# Shaping a nanobody against a Eubacteriales thioredoxin

A tryptophan just ahead of the active-site cysteines is the landmark of this site on a thioredoxin from Eubacteriales. The binder is a nanobody, and both chains are numbered sequentially, without an antibody scheme. All structures are computed, and each effect comes from comparing predicted interfaces, not from measurement.

Target: MSAITITEENFTQKTKGSIPLLVDFWAPWCGYCRAIAPAVEQLAQDYESRIIVGKINIDEQMKIAEKYQIMTIPTLILFKDGNASQPLVAPKNRSQIETWLKEQGVQLD

Starting nanobody: QVQLVESGGALVQPGGSLRLSCAASGFAVRNYAMRWYRQAPGKEREWVAGMDPYTGFASYEDSVKGRFTISRDDARNTVYLQMNSLKPEDTAVYYCNVLARRNYWGQGTQVTVSS

The two are predicted to dock like this:
């Protein structure tokens, strides 16, 4: 399952699902966001039964970005039952994201 | 104490050019993501262009790509939007924005493209 686009319209519904939602906050001008995007997409495919991966463009979804005080991108937040995790700021690779997901209680096998 | 002041909006004919300026104070433009938005009558504000503060890489909304250029002058602490080949659908109030602890906005400058 590929990463899905999250907007103000679907944010509440997508954060309240039974499967945790991993959100990637990004912007088109962000070089680090582009660098991590393949890892984020691969996680969406490899763990589709354990997480849903969503992407929020902070330039277009400014109210959500302000609500979660997104000041550095890329930033990942995991939502479980509507509750936001502490952010993972500027992850460098897939392994760092996987380690962090396990720390948030996500079963990756 | 963050302040953004846009200027340069005008009435221009289709196909014309215009350069908008955003004078910033309270921070150095070279250190923050600077962006341009616009709002047409009866529409939501939409993103137009943004610039990575460290690399200077610019990105644009599809309808303006190739016609608009974001740039900055660090010595004058000013960001620009060069708008070429203007179309009636570019008519809007144009806003400068900085992403810092939160989004900060200028008051906007009106661009009108009409015969």
């Amino acid at each position: 399952m590929s990463a899905i686009t999250i907007t103000e319209e679907n944010f509440t519904q997508k954060t309240k699902g039974s499967i945790p939602l991993l959100v990637d906050f990004w912007a088109p001008w962000c070089g680090y966001c582009r660098a991590i995007a393949p890892a984020v997409e691969q996680l969406a495919q490899d763990y589709e039964s354990r997480i849903i991966v969503g992407k929020i463009n902070i330039d277009e979804q400014m109210k959500i970005a302000e609500k979660y005080q997104i000041m550095t991108i890329p930033t990942l937040i995991l939502f479980k039952d509507g509750n936001a995790s502490q952010p993972l700021v500027a992850p460098k690779n897939r392994s760092q994201i996987e380690t962090w997901l396990k720390e948030q209680g996500v079963q990756l096998d | 104490q963050v302040q953004l002041v846009e200027s340069g909006g005008a009435l221009v004919q289709p196909g014309g050019s215009l350069r908008l300026s955003c004078a910033a104070s309270g921070f150095a433009v070279r250190n923050y993501a600077m962006r341009w938005y616009r709002q047409a009558p009866g529409k939501e504000r939409e993103w137009v262009a943004g610039m990575d503060p460290y690399t200077g890489f610019a990105s644009y909304e599809d309808s303006v790509k190739g016609r608009f250029t974001i740039s900055r002058d660090d010595a004058r602490n000013t960001v620009y939007l060069q708008m070429n080949s203007l179309k009636p659908e570019d008519t809007a109030v144009y806003y400068c924005n900085v992403l810092a602890r939160r989004n900060y906005w200028g008051q906007g400058t009106q661009v009108t493209v009409s015969s």

Initially, the binder's A33, D52, F57 and S59 gather around that tryptophan, target W29. Binder R35, Y37 and W47 meet target D59, while CDR3 reaches target E66 and M71. Each variant is built on the baseline, the best design so far.

## 1. D52W/A100F

The D52W/A100F variant is predicted to bind far more loosely than the baseline. Binder D52 originally rests against target W29, and A100 in CDR3 grazes target M71. The variant cannot be placed reliably. Crowding beside W29 is plausible, but either replacement could be responsible.

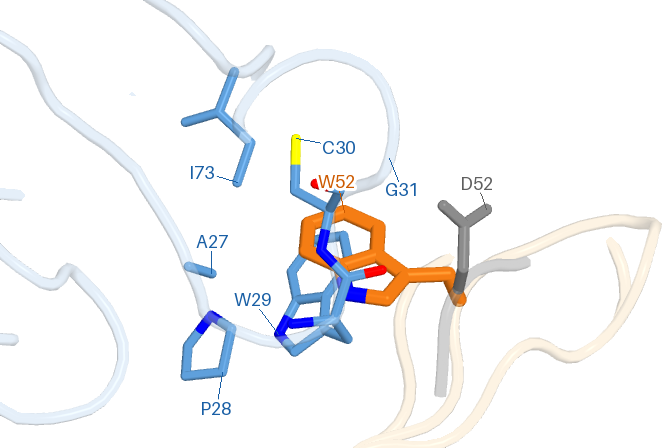
D52W laid onto the earlier pose near target W29, C30 and G31, with the old side chain gray, the new one orange and target residues blue. Throughout, dashed lines are the polar contacts of just the one model drawn; the text follows the consensus of the predictions, so the two can differ.

## 2. L99E/A100P

The affinity of L99E/A100P is estimated to be far below the baseline's, and no dependable pose emerges. Binder L99 lightly touches target I58 and I70, nonpolar neighbors that probably suit a carboxylate poorly. Proline may also distort CDR3.

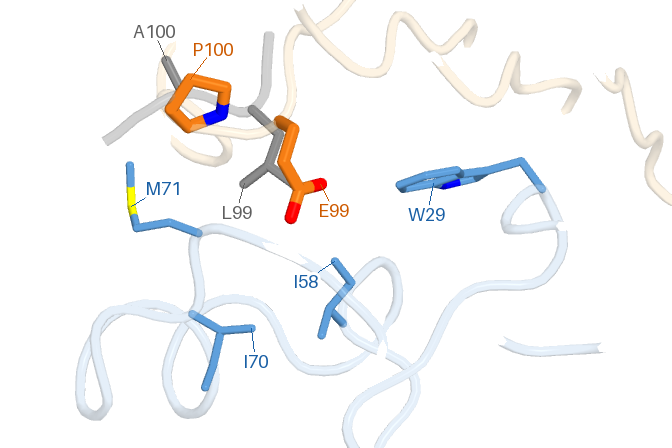
L99E/A100P with target I58, I70 and M71.

## 3. R35Q/P53T

Introduced into the baseline, R35Q/P53T produces a large predicted loss in binding, leaving the pose uncertain. Binder R35 in CDR1 forms a salt bridge with target D59, which neutral glutamine cannot reproduce. Replacing P53, which skims target W29, could also loosen CDR2.

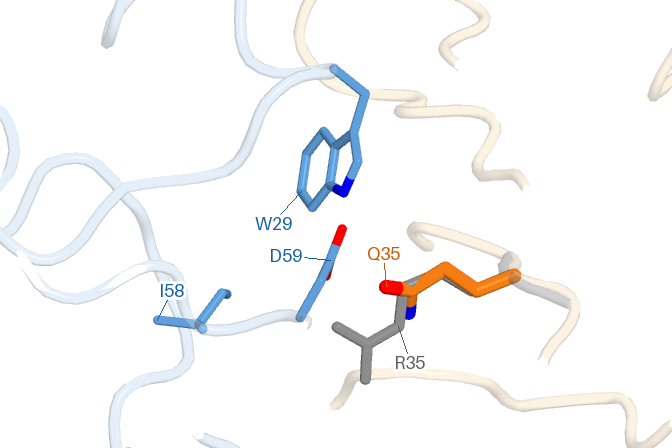
R35Q laid onto the earlier pose near target W29, I58 and D59.

## 4. Y54R/T55D

With Y54R/T55D, the model expects tighter binding than the baseline's. Neither original CDR2 residue holds a steady target contact. The new R54 lies against target Y32 and hydrogen-bonds to the backbone of target I73, while binder R102 picks up target E66.

Arginine's reach and hydrogen-bond donors probably help, since D55 stays off the target, although the replacements are not tested separately. Both enter the baseline.

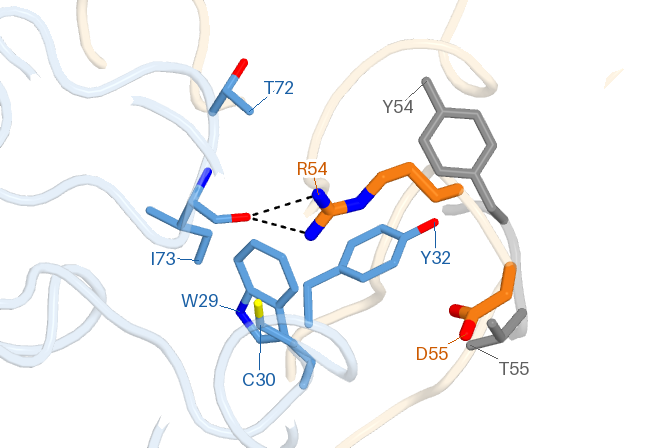
Y54R/T55D with target Y32, T72 and I73.

## 5. A58V

The A58V variant's estimated affinity is close to the baseline's. Alanine in CDR2 only brushes target W29, and valine makes no lasting contact, so this position appears peripheral. The baseline keeps alanine.

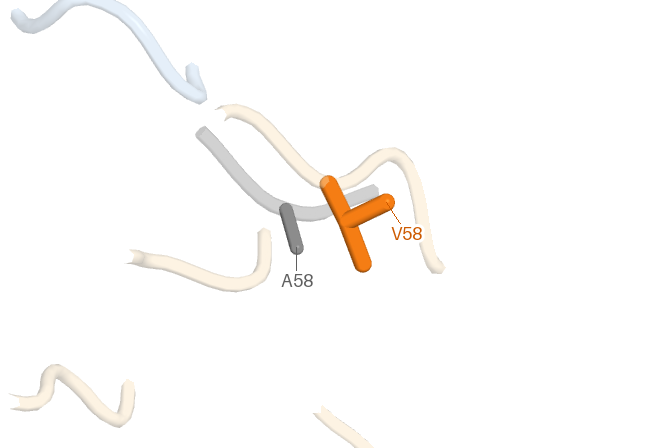
A58V, with no target residue close enough to be drawn.

## 6. L99W/R102N

Added to the baseline, L99W/R102N causes a large computed loss in binding, with no trustworthy pose. Tryptophan may be too bulky for the space where binder L99 grazes target I58 and I70. Asparagine also removes the positive charge that binder R102 holds near target E66, so the cause is unresolved.

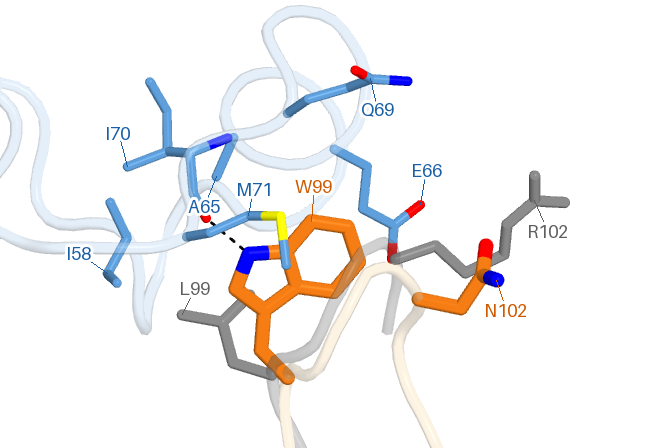
L99W/R102N with target I58, E66, I70 and M71.

## 7. N103R

N103R is predicted to bind far more tightly than the baseline. The CDR3 asparagine rests on target M62. Arginine keeps that contact, adding a salt bridge to target D59 and a hydrogen bond to the backbone of target I58. Its long, cationic side chain seems well matched to an acid flanked by nonpolar residues.

Nearby, binder R35 settles against target W29 and D59, and binder D52 hydrogen-bonds to the backbone of target G31. Binder W47 and R54 lose their hydrogen bonds, and R102 leaves target E66. This single replacement outweighs those losses and is carried forward.

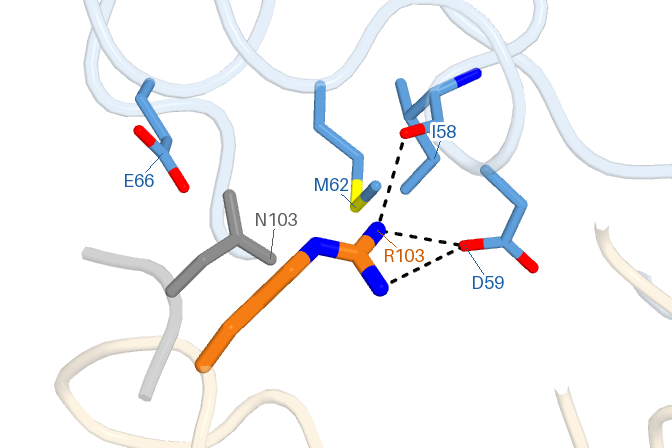
N103R with target I58, D59, M62 and E66.

## 8. R35G/L99N

The affinity of R35G/L99N is estimated to fall far short of the baseline's, and its placement is unreliable. Glycine strips away binder R35's contact with target W29 and its salt bridge to D59. Asparagine puts a polar group where leucine skims target I58, I70 and M71. Either could be costly.

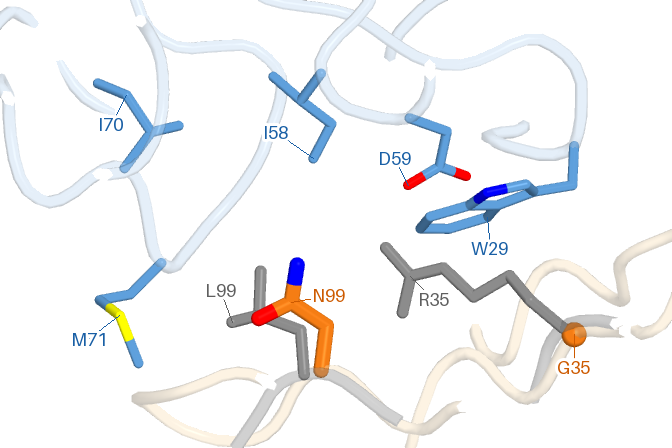
R35G/L99N laid onto the earlier pose near target W29, D59, I70 and M71.

## 9. F57Q

In the baseline, F57Q brings a large predicted loss in binding, and the model finds no convincing pose. The CDR2 phenylalanine lies against target W29 and R34. An aromatic face suits both an indole and an arginine, and flexible, polar glutamine is presumably a poor substitute. Here the loss belongs to one replacement.

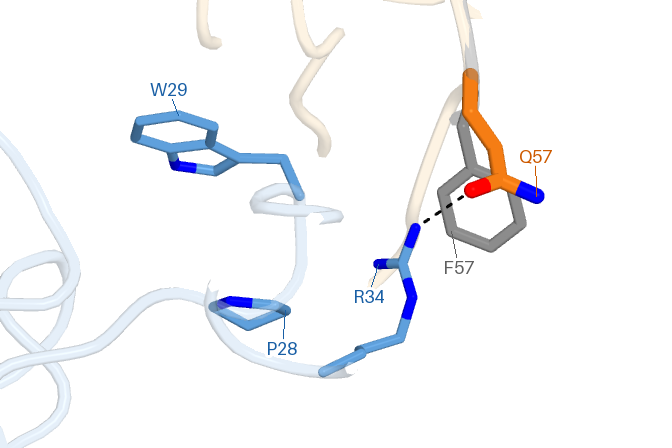
F57Q with target P28, W29 and R34.

## 10. D52K/R103V

D52K/R103V is expected to bind much more loosely than the baseline. The nanobody adopts a different pose, with K52 leaving target W29 and G31 to form a salt bridge with target E60. V103 only brushes target M71, giving up arginine's hold on I58, D59 and M62. The new salt bridge evidently cannot compensate for the disrupted interface.

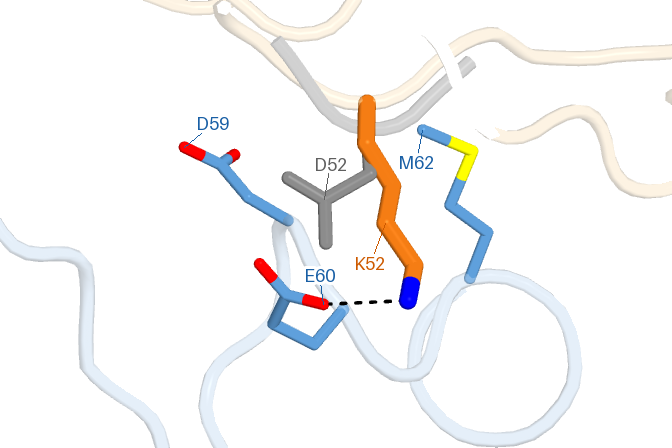
D52K near target D59, E60 and M62, with the old binder laid onto the new pose.

## 11. R35L/R102S

The R35L/R102S variant's estimated affinity is far lower than the baseline's. Leucine retains contact with target W29 but loses target D59, salt bridge included. Position 102 has no steady contact before or after, which points toward the missing charge at binder position 35. Gains elsewhere, including binder R54's restored bond to target I73, do not cover the loss.

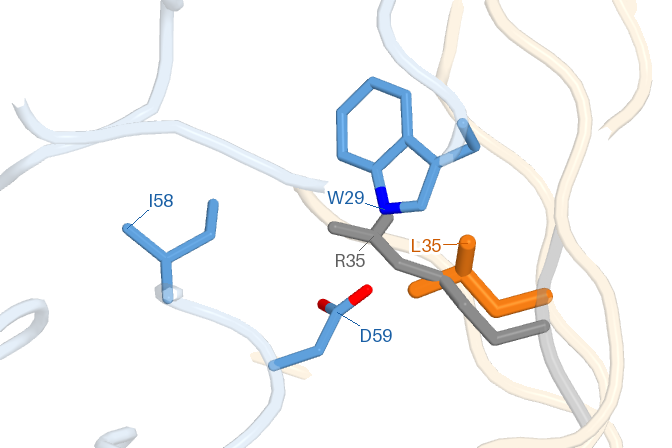
R35L with target W29, I58 and D59.

## 12. R54N/F57L

Introduced into the baseline, R54N/F57L produces a large modelled loss in binding. Asparagine only grazes target Y32, and leucine only grazes target W29 and R34, where the original residues sit snugly. Binder R35 also loses packing against target D59. Despite new hydrogen bonds from binder Y37 and S59, smaller side chains seem to leave this flank poorly covered.

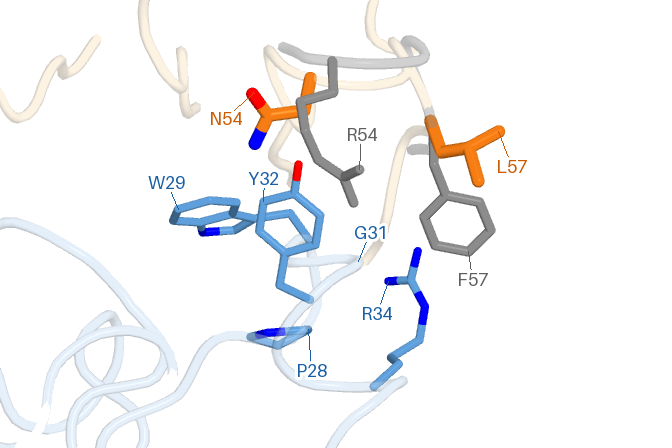
R54N/F57L with target W29, Y32 and R34.

## 13. R35F/D52G

R35F/D52G is predicted to bind far more loosely than the baseline and yields no settled pose. Phenylalanine cannot form the salt bridge to target D59. Glycine removes the side chain that touches target W29 and bonds to the G31 backbone. Both losses probably matter, but they cannot be separated.

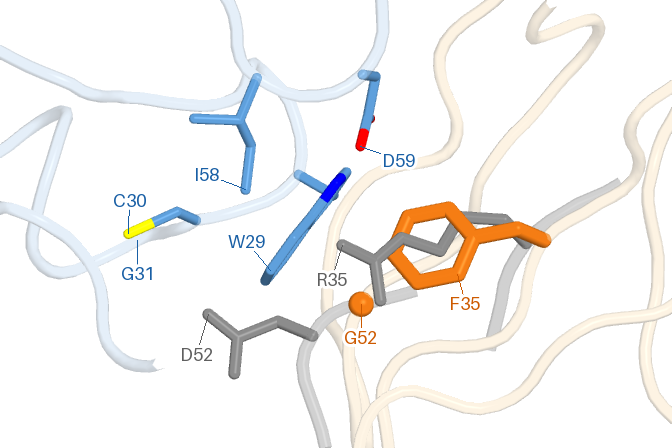
R35F/D52G with target W29, G31 and D59.

## 14. S59G/L99F

The affinity of S59G/L99F is estimated to exceed the baseline's. Where leucine makes glancing contacts, F99 sits firmly against target A65, E66 and M71, suggesting that a phenyl ring fills this space better.

In CDR2, glycine loosens serine's contact with target P28 and W29. That may make room for binder W47, which now reaches target W29 and regains its hydrogen bond to D59. Binder R54 bonds to target I73 again, while binder D52 releases target G31. Both replacements join the baseline, with their individual contributions unknown.

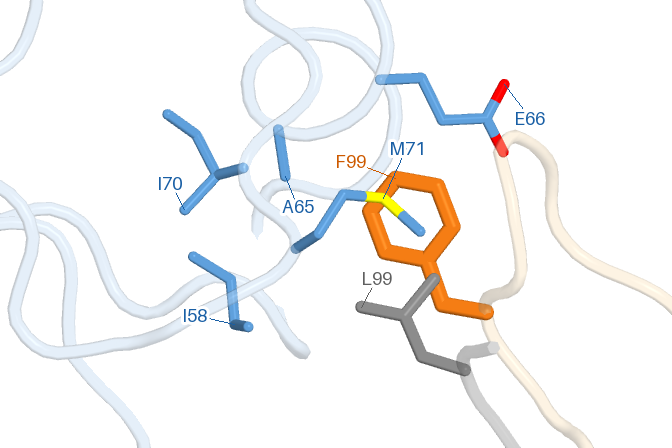
L99F with target A65, E66, I70 and M71.

## 15. A100W

Placed in the baseline, A100W produces no net change in predicted binding. Tryptophan skims target M71 just as alanine does, and binder W47 loses its hydrogen bond to target D59. The extra bulk apparently finds nothing to fill, so alanine stays.

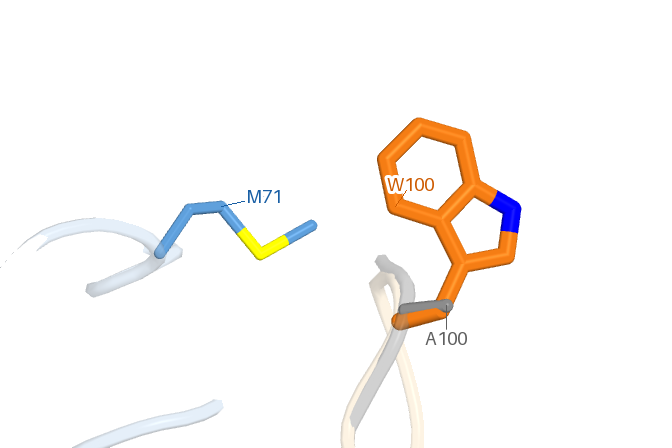
A100W with target M71.

## 16. F99I/A100F

F99I/A100F is expected to bind more loosely than the baseline and is not kept. Isoleucine gives up target A65 and E66 and only brushes M71, while F100 makes no steady contact. Binder W47 and R101 lose hydrogen bonds to target D59 and Q69, respectively, although binder D52 regains target G31. Since position 100 tolerates tryptophan, losing the ring at 99 is the likelier cause.

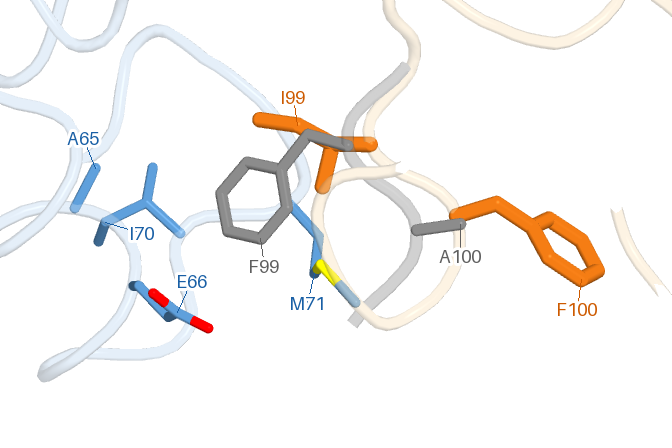
F99I/A100F with target A65, E66, I70 and M71.

## What this target wants

The best design is variant 14, carrying Y54R/T55D/S59G/L99F/N103R. Its interface is modelled with confidence, and its predicted binding is far stronger than the starting nanobody's.

Final nanobody: QVQLVESGGALVQPGGSLRLSCAASGFAVRNYAMRWYRQAPGKEREWVAGMDPRDGFAGYEDSVKGRFTISRDDARNTVYLQMNSLKPEDTAVYYCNVFARRRYWGQGTQVTVSS

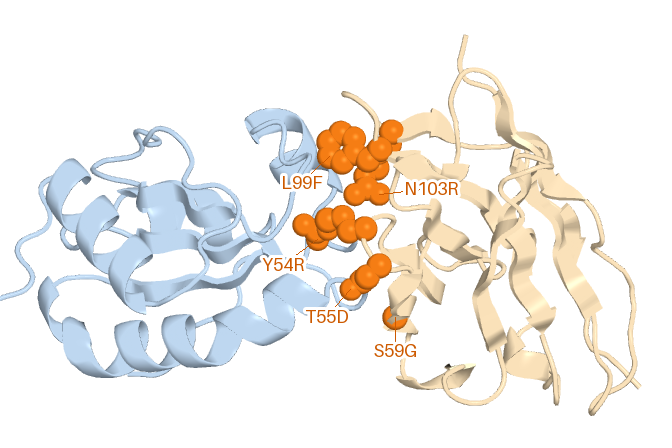
The final complex, with the target pale blue, the binder pale orange and side chains that differ from the start as orange spheres.

The predictions favor arginines at binder positions 35 and 103, converging on target D59 and supported by framework Y37 and W47. Binder Y37, R103 and W105 also cover target M62. Around target W29, they favor an aromatic residue at binder position 57, with D52 retained and a long arginine at 54 reaching target Y32 and I73. At binder position 99, phenylalanine best covers target A65, E66 and M71 among the residues tried.

The predictions argue against removing either arginine at target D59 or shrinking binder F57. Variants with tryptophan, glutamate or asparagine at 99, or any replacement at 52, also fare badly, though always alongside another change. Extra bulk at binder positions 58 and 100 brings no predicted benefit.